Fitting a Minibinder to a Dps Protein

How does a small protein grip a surface where oily side chains lie right beside charged ones? It has to cover the nonpolar groups while leaving the polar ones either a partner or access to water. That is the problem at this site on a Dps family DNA-binding stress response protein from Mycoplasmatota. All the structures and binding effects described here come from computation, not from measurement.

The target sequence, which may be one domain of the protein, is: MEINLNRYFANLNTLFYNVLNYHWNVTGGLFLTLHKLYNEQYDFLFEKIDVLAEIMKSKGEFPVARFDQFKKLSDLETKESKNYKARTTIEELIKQFEFMNELTLEYGKISGDDLALVDYFTEMNQFFNKQLYFLRQFLK

The starting minibinder, of 66 residues, is: MSQEEAALAFYEMMKAFMDLMDRLRRRARRSGRRGGERILRLMPRLRKAFDKFADEAMEAINAMEQ

In silico complex, binder last:
């Protein structure tokens, strides 16, 4: 099986915008905490989007940069901008982070001797596990 | 303390705990000694105890009024 880095890249970009949307639009008693959590999440994702693009360029690939290509390649979908209850944003992000983590584990396994990709996916796996832990605690 | 302040403090505590667990695990693995192996075997018990505390703390925070 061959890794599709542009599929992963498109999903990261979609997730980044969904986290931004929830950061802007979350409401309720946990607002300040989730506002901060989501800020930290999209900052990390933005940094890692750039890191993956640079890895792709080093391999002679071009990261997709058009919104219609993000939509075509991404498994995740962007969401409407509107007010969201805290619980809704948490449940949605758990689903999206679980999907990304499954893809991350799959790609980490098949990266083989590609140390740059193994390292990248290992860091992403650690990130997603931490976010899932935080999000699940807030469902109480 | 307000519900929001309690929730934020709890989030900071969870981050600190996860960082401590990561650092302790790395040091235990690098030691290569029986003490390090014993620490690694105990870490799941520590995590489980923290998860139970975290569940109860979050329930208490959610019971606070804004």
């Amino acid at each position: 099986m061959e890794i599709n880095l542009n599929r992963y890249f498109a999903n990261l970009n979609t997730l980044f915008y969904n986290v931004l949307n929830y950061h802007w639009n979350v409401t309720g008693g946990l607002f300040l905490t989730l506002h901060k959590l989501y800020n930290e999440q999209y900052d990390f994702l933005f940094e890692k989007i750039d890191v993956l693009a640079e890895i792709m360029k080093s391999k002679g690939e071009f990261p997709v940069a058009r919104f219609d290509q993000f939509k075509k390649l991404s498994d995740l979908e962007t969401k409407e901008s509107k007010n969201y209850k805290a619980r809704t944003t948490i449940e949605e992000l758990i689903k999206q982070f679980e999907f990304m983590n499954e893809l991350t584990l799959e790609y980490g396994k098949i990266s083989g001797d590609d140390l740059a990709l193994v390292d990248y996916f290992t860091e992403m796996n650690q990130f997603f596990n931490k976010q899932l832990y935080f999000l699940r605690q807030f469902l109480k | 303390m307000s519900q929001e302040e309690a929730a934020l403090a709890f989030y900071e505590m969870m981050k600190a705990f996860m960082d401590l667990m990561d650092r302790l695990r790395r040091r235990a693995r690098r030691s290569g000694r029986r003490g390090g192996e014993r620490i690694l075997r105990l870490m799941p018990r520590l995590r489980k105890a923290f998860d139970k505390f975290a569940d109860e703390a979050m329930e208490a925070i959610n019971a606070m009024e804004q």

One side of the target site runs from a loop at Gly29 and Leu30 into a helix bearing Thr33, Lys36 and Glu40. The other runs from Lys130 to Lys140 and includes the aromatic Tyr133, Phe134 and Phe138. The binder's first helix spans both sides, while its second meets target Tyr133, Phe138 and Lys140. Each candidate is made by editing the template, meaning the best binder so far, and is compared with it.

1. Is methionine 18 to alanine an upgrade over the template? No, it is a predicted downgrade. Met18, in the binder's first helix, rests against target Tyr133, and the alanine candidate cannot be placed reliably on the target. A lone methyl group probably covers too little of this aromatic surface, and the starting design remains the template.

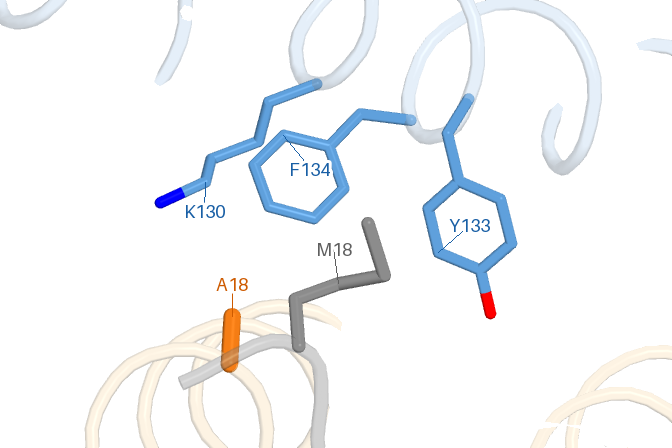
Methionine 18 to alanine, with the old side chain in gray, the new one in orange, and target Lys130, Tyr133 and Phe134 in blue. Throughout, dashed lines are the polar contacts of just the one model drawn; the text goes by what most predictions agree on, which may be fewer bonds.

2. Which way does glutamate 4 to aspartate move binding? Neither way, by prediction. Near the start of the binder's first helix, Glu4 touches target Gly29 and Leu32. The shorter aspartate also meets target Leu30 and hydrogen-bonds to Thr33 and the backbone from Phe31 to Thr33. Binder Ala7 gains contact with target Thr33, but binder Met14, Arg47 and Phe50 lose aromatic contacts, which may cancel the gains. The template is unchanged.

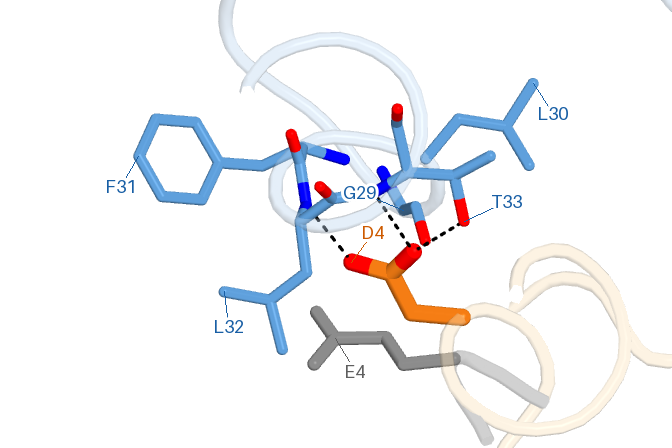
Glutamate 4 to aspartate, beside target Gly29 through Thr33.

3. Is there any binding benefit from tyrosine 11 to phenylalanine, glutamate 12 to aspartate and phenylalanine 50 to alanine? None, the set is a predicted liability. Binder Tyr11 loses the hydroxyl that can bond to target Glu40, the acid paired with target Lys36 shortens, and the ring against target Tyr133 disappears. No dependable complex emerges, and any of these changes could be responsible.

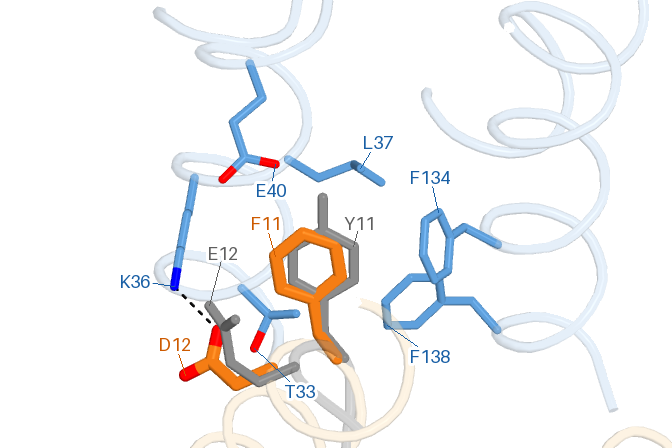
Tyrosine 11 to phenylalanine and glutamate 12 to aspartate, near target Lys36, Leu37, Glu40, Phe134 and Phe138.

4. If we change glutamate 4 to tryptophan, glutamate 12 to threonine and glutamine 66 to asparagine, does binding suffer? Yes, it is expected to, and the binder's placement becomes uncertain. Tryptophan may be too bulky beside target Gly29 and Leu32, and threonine cannot keep the salt bridge to target Lys36. The binder's terminal Gln66 has no lasting contact to lose.

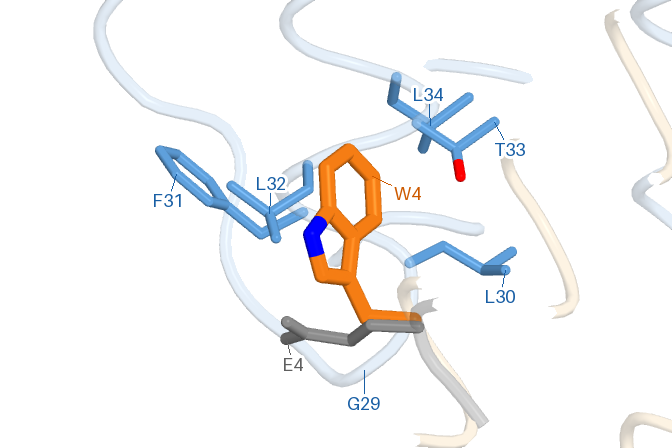
Glutamate 4 to tryptophan, laid onto the template's pose beside target Gly29 through Leu34.

5. Is it true that a candidate with phenylalanine 50 to glutamate and glutamate 59 to aspartate binds about as well as the template? False, it is predicted to bind worse, with no clear docking position. In the binder's second helix, Phe50 lies against target Tyr133, while Glu59 makes no regular contact. Trading a ring for a charge is the likelier cause, though the edits are not separated.

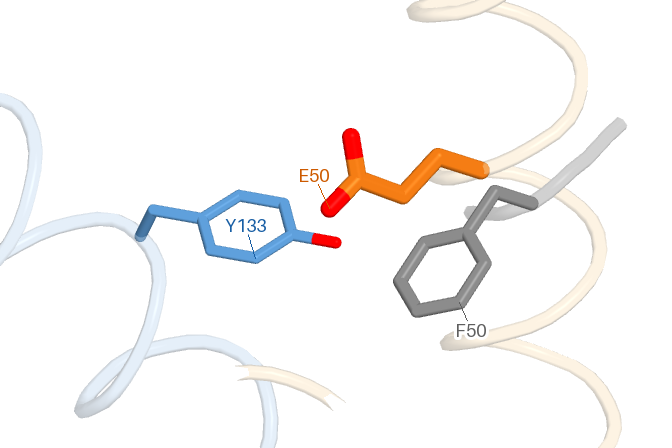
Phenylalanine 50 to glutamate, with target Tyr133.

6. Do glutamate 4 to aspartate, leucine 8 to methionine and leucine 40 to arginine amount to an upgrade? Yes, a large predicted upgrade, and this candidate becomes the template. Binder Asp4 again bonds to the target backbone from Phe31 to Thr33, where a helix begins and exposed amide groups typically welcome a carboxylate. Binder Met8 keeps leucine's backbone hydrogen bond to target Thr33 and adds packing against Leu32, Thr33 and Lys36. Binder position 40 has no steady partner before or after. Since aspartate alone makes no difference, the flexible methionine may complement it, although a contribution from arginine cannot be excluded.

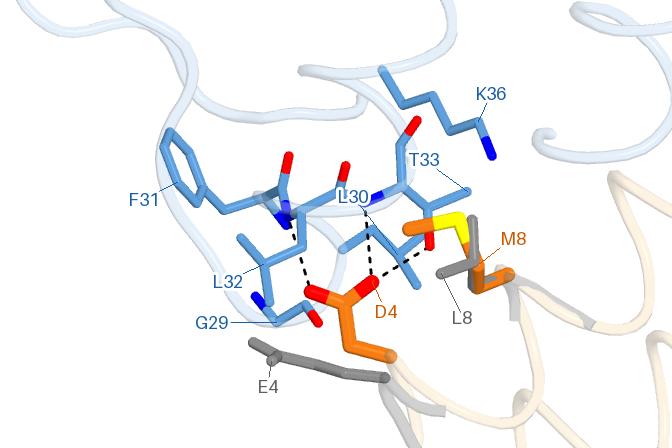
Glutamate 4 to aspartate and leucine 8 to methionine, with target Gly29 through Thr33 and Lys36.

7. In which direction do proline 44 to alanine and glutamate 56 to lysine take binding? Upward, as modelled, and both edits join the template. Neither of these second-helix positions engages the target before or after, so contacts do not explain the gain. One possibility is that removing proline, which interrupts helical hydrogen bonding, steadies the binder.

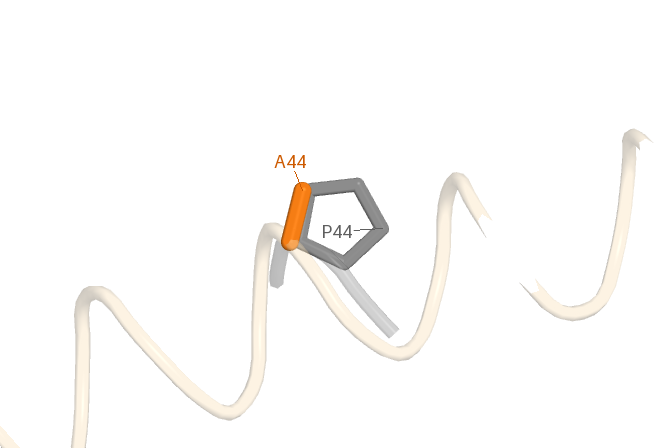
Proline 44 to alanine, with no target residue near enough to draw.

8. Does aspartate 4 to leucine bring any benefit? None, it is a severe predicted liability and leaves the binding arrangement unresolved. Leucine is branched like aspartate, but its side chain cannot accept hydrogen bonds from target Thr33 or the neighboring backbone. This single edit suggests that the template depends on those polar contacts.

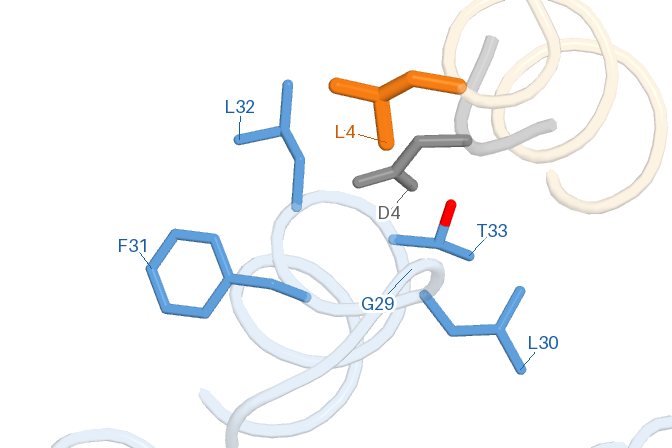
Aspartate 4 to leucine, next to target Gly29 through Thr33.

9. With alanine 7 to threonine, methionine 18 to aspartate and asparagine 62 to aspartate, does binding suffer? Yes, computed binding suffers greatly, and no trustworthy fit is found. In the template, Met18 lies against target Lys130, Tyr133 and Phe134, where burying a charge is probably costly. Threonine may also crowd target Thr33, and binder Asp62 may forfeit the hydrogen bond to the backbone of target Lys140.

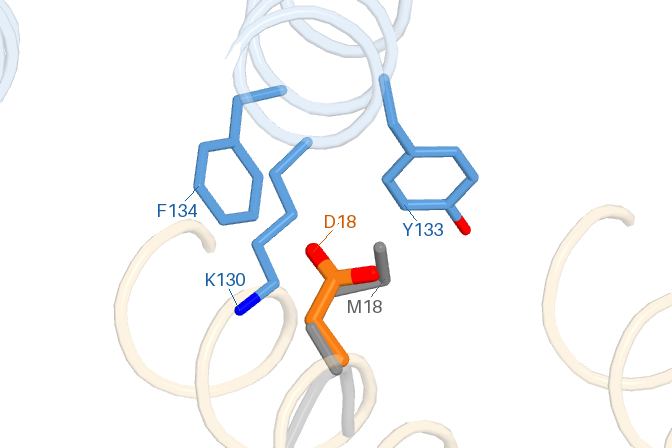
Methionine 18 to aspartate, laid onto the template's pose near target Lys130, Tyr133 and Phe134.

10. Methionine 14 to tryptophan with asparagine 62 to aspartate leaves binding about the same, true or false? False, predicted binding is far worse, and the candidate has no convincing position on the target. Binder Met14 nestles among target Tyr133, Phe134, Gln137 and Phe138, where a rigid indole may not fit. The previous candidate also carries Asp62, so tryptophan cannot take all the blame with certainty.

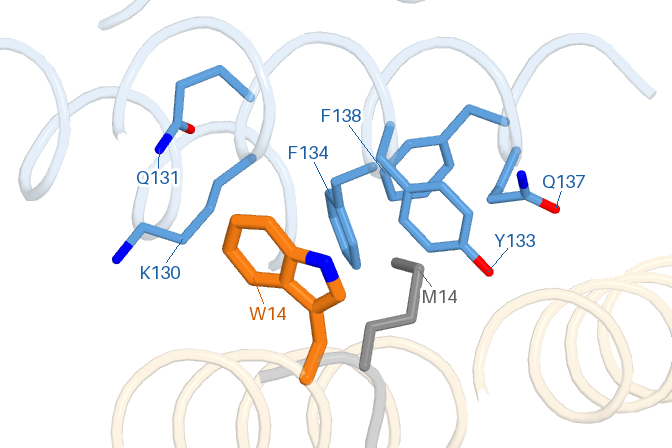
Methionine 14 to tryptophan, among target Tyr133, Phe134, Gln137 and Phe138.

11. Is the combination of aspartate 4 to asparagine, lysine 15 to leucine and alanine 54 to valine an upgrade? No, it is a steep predicted downgrade, with no reliable view of the new contacts. Asparagine removes the charge facing the target backbone near Thr33, leucine cannot form a salt bridge with target Glu40, and valine adds bulk near target Gln137. Each could contribute.

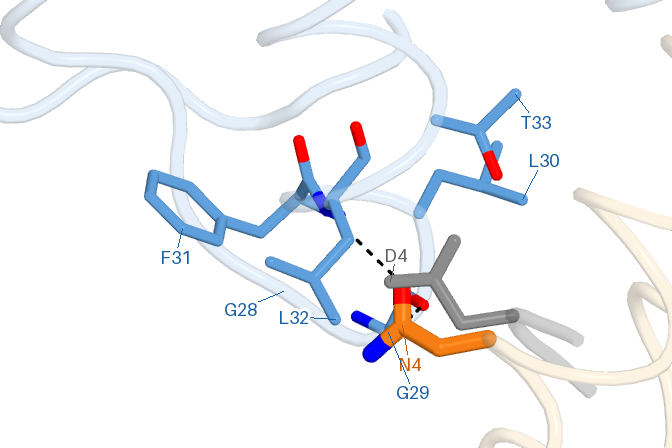
Aspartate 4 to asparagine, alongside target Gly28 through Thr33.

12. Where does binding go with alanine 7 to methionine and alanine 54 to leucine? Sharply downward, by prediction. Binder Met7 meets target Leu30 and Phe138 instead of Thr33, and binder Leu54 presses on target Gln137, which alanine only grazes. Meanwhile binder Asp4 loses its bond to the backbone of target Phe31, and binder Gln3 and Met58 lose contact with target Leu30 and Gln137, respectively. The added bulk seems to displace more useful interactions.

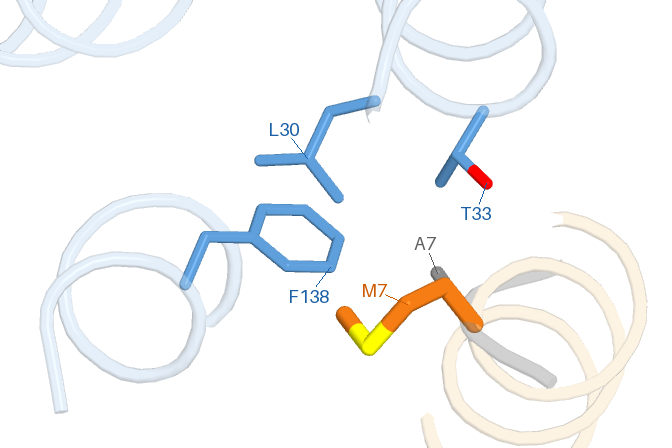
Alanine 7 to methionine, with target Leu30, Thr33 and Phe138.

13. Is anything gained from phenylalanine 10 to tyrosine and aspartate 55 to glutamate? No, the pair is a computed liability. Binder Phe10 sits against target Gln137, whereas tyrosine only brushes it and Phe138. Either acid at binder position 55 scarcely reaches target Lys140. Binder Met14 and Arg47 also come away from target Tyr133, which may account for part of the decline.

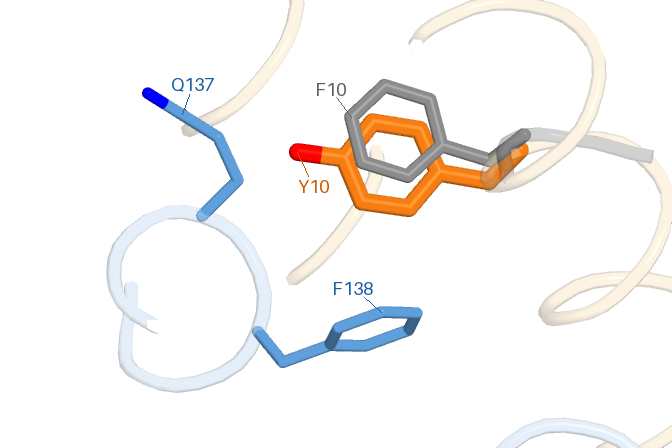
Phenylalanine 10 to tyrosine, near target Gln137 and Phe138.

14. If we change methionine 14 to leucine and arginine 47 to lysine, does binding suffer? No, it is expected to hold steady. Binder Leu14 keeps target Phe134 and Gln137 but gives up Tyr133 and Phe138. Binder Phe10 picks up the latter ring, and binder Lys47 leans on target Tyr133 as arginine does. Similar chemistry appears to suffice, but neither edit is kept.

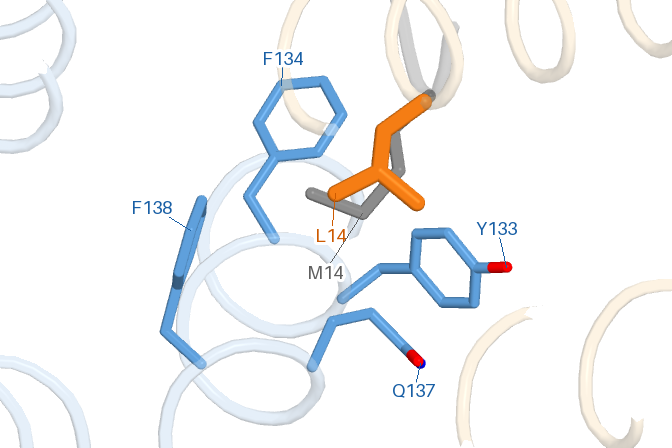
Methionine 14 to leucine, with target Tyr133, Phe134, Gln137 and Phe138.

15. Is it true that the alanine 9 to isoleucine candidate and the template bind about equally? False, the candidate is predicted to bind better and becomes the template. Neither side chain at this first-helix position holds a contact with the target, but neighboring binder Phe10 gains one with target Phe138. The effect is presumably indirect, and that contact is an incomplete explanation, since the previous candidate has it too.

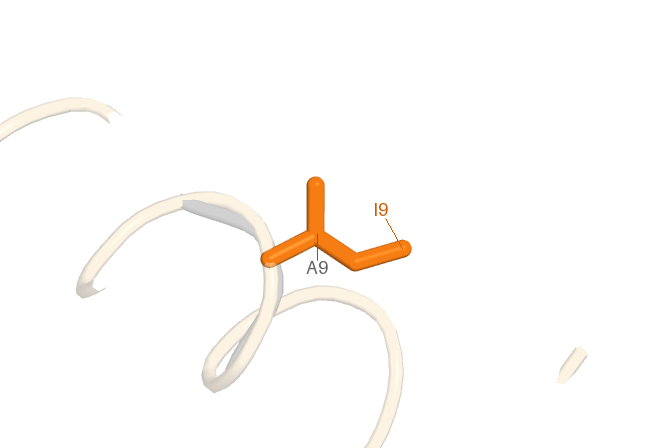
Alanine 9 to isoleucine, with no target residue within drawing range.

16. Does lysine 15 to phenylalanine upgrade the template? No, it is a large predicted downgrade. Binder Lys15 forms a salt bridge with target Glu40 and lies along Phe134, despite the nearby positive charge of target Lys36. Phenylalanine keeps only the packing, and the bridge from binder Glu12 to target Lys36 also disappears. Charge pairing apparently matters more here than extra nonpolar surface.

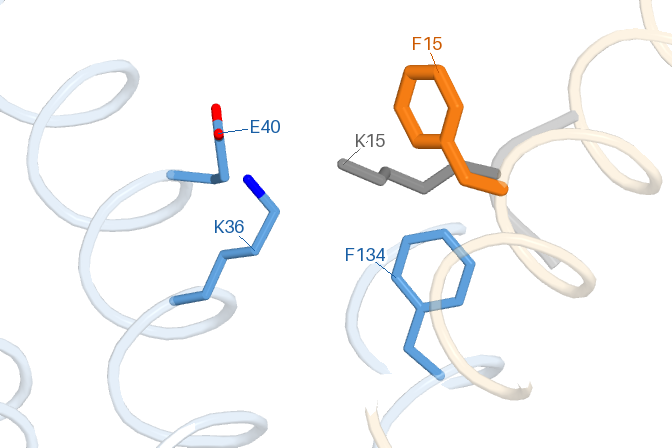
Lysine 15 to phenylalanine, beside target Lys36, Glu40 and Phe134.

17. Which way does binding shift with arginine 47 to glutamine and phenylalanine 53 to tyrosine? No shift is predicted, and the template stays. Binder Arg47 rests on target Tyr133, while glutamine only skims it, suggesting that this contact is dispensable. Neither ring at binder position 53 makes lasting contact with the target.

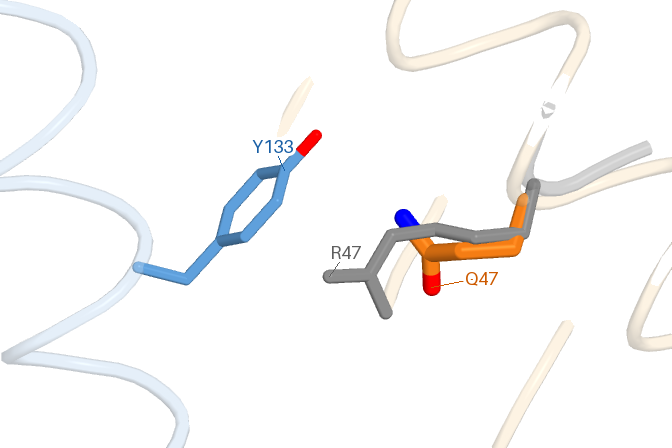
Arginine 47 to glutamine, next to target Tyr133.

18. Does binding benefit from tyrosine 11 to proline? No, the edit is a major predicted liability, and the bound position is left in doubt. Binder Tyr11 joins both sides of the site, touching target Leu37, Phe134 and Phe138 while hydrogen-bonding to Glu40. Proline offers neither ring surface of that size nor a hydroxyl, and it probably distorts the first helix too.

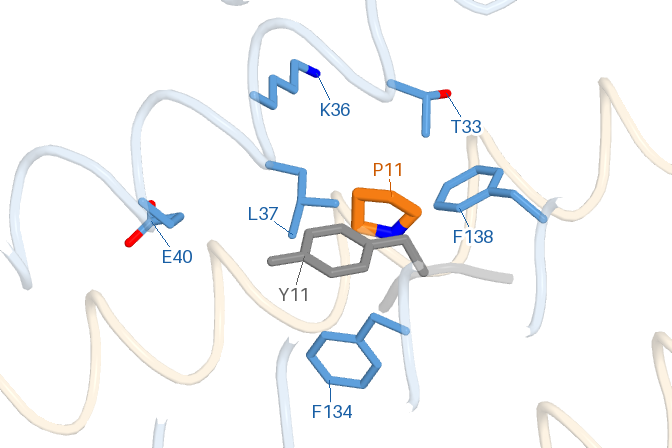
Tyrosine 11 to proline, among target Leu37, Glu40, Phe134 and Phe138.

19. With glutamine 3 to arginine, methionine 18 to alanine and arginine 29 to lysine, does binding suffer? Yes, modelled binding suffers badly. Binder Arg3 only grazes target Leu30, which glutamine lies against, and binder Ala18 keeps target Lys130 and Phe134 but loses Tyr133. Binder Phe10 and Tyr11 both slip off target Phe138, while binder position 29 remains without a steady partner. The earlier result for alanine alone points to position 18 for at least part of the loss.

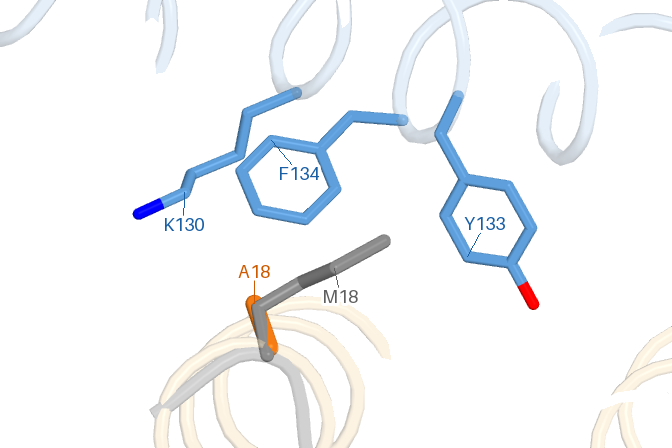
Methionine 18 to alanine, near target Lys130, Tyr133 and Phe134.

The best design overall is candidate 15, which is predicted to bind far better than the start, with a confidently modelled interface. It carries glutamate 4 to aspartate, leucine 8 to methionine, alanine 9 to isoleucine, leucine 40 to arginine, proline 44 to alanine and glutamate 56 to lysine.

Its sequence is: MSQDEAAMIFYEMMKAFMDLMDRLRRRARRSGRRGGERIRRLMARLRKAFDKFADKAMEAINAMEQ

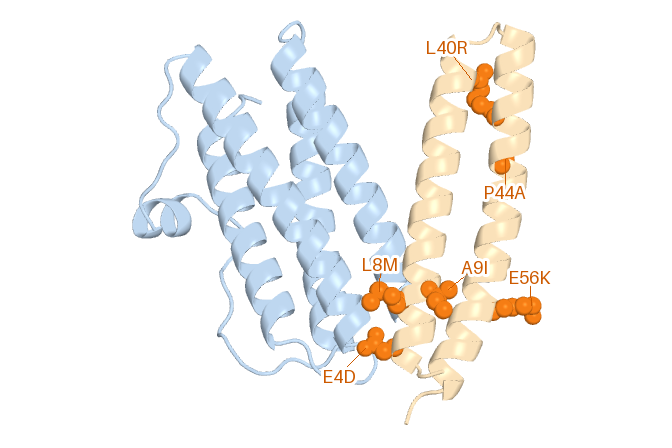
The whole final complex, with the target in pale blue, the binder in pale orange and the side chains that differ from the start as orange spheres.

So what does this target want from a binder? The predictions favor a first helix whose chemistry changes along with the surface beneath it. At the target's loop and helix entrance, they favor a short hydrogen-bonding acid at binder position 4, together with small Ala7 and flexible Met8. Across the middle, they favor binder Tyr11 for its ring and hydroxyl, with Glu12 and Lys15 pairing with target Lys36 and Glu40. Over the aromatic patch, they favor nonpolar cover from binder Phe10, Met14, Met18 and the second helix's Phe50, though leucine appears acceptable at 14 and position 47 is forgiving. Positions without target contacts also deserve attention, as Ile9 and the pairing of Ala44 with Lys56 show.

The clearest things to avoid, each resting on a single-edit prediction, are a nonpolar replacement at binder position 4 or 15, truncation at 18 and proline at 11. Combined edits argue more tentatively against extra bulk at 7, 14 and 54, and against acids at 18, 50 and 62. A new contact is worth judging by what it displaces as well as by what it adds.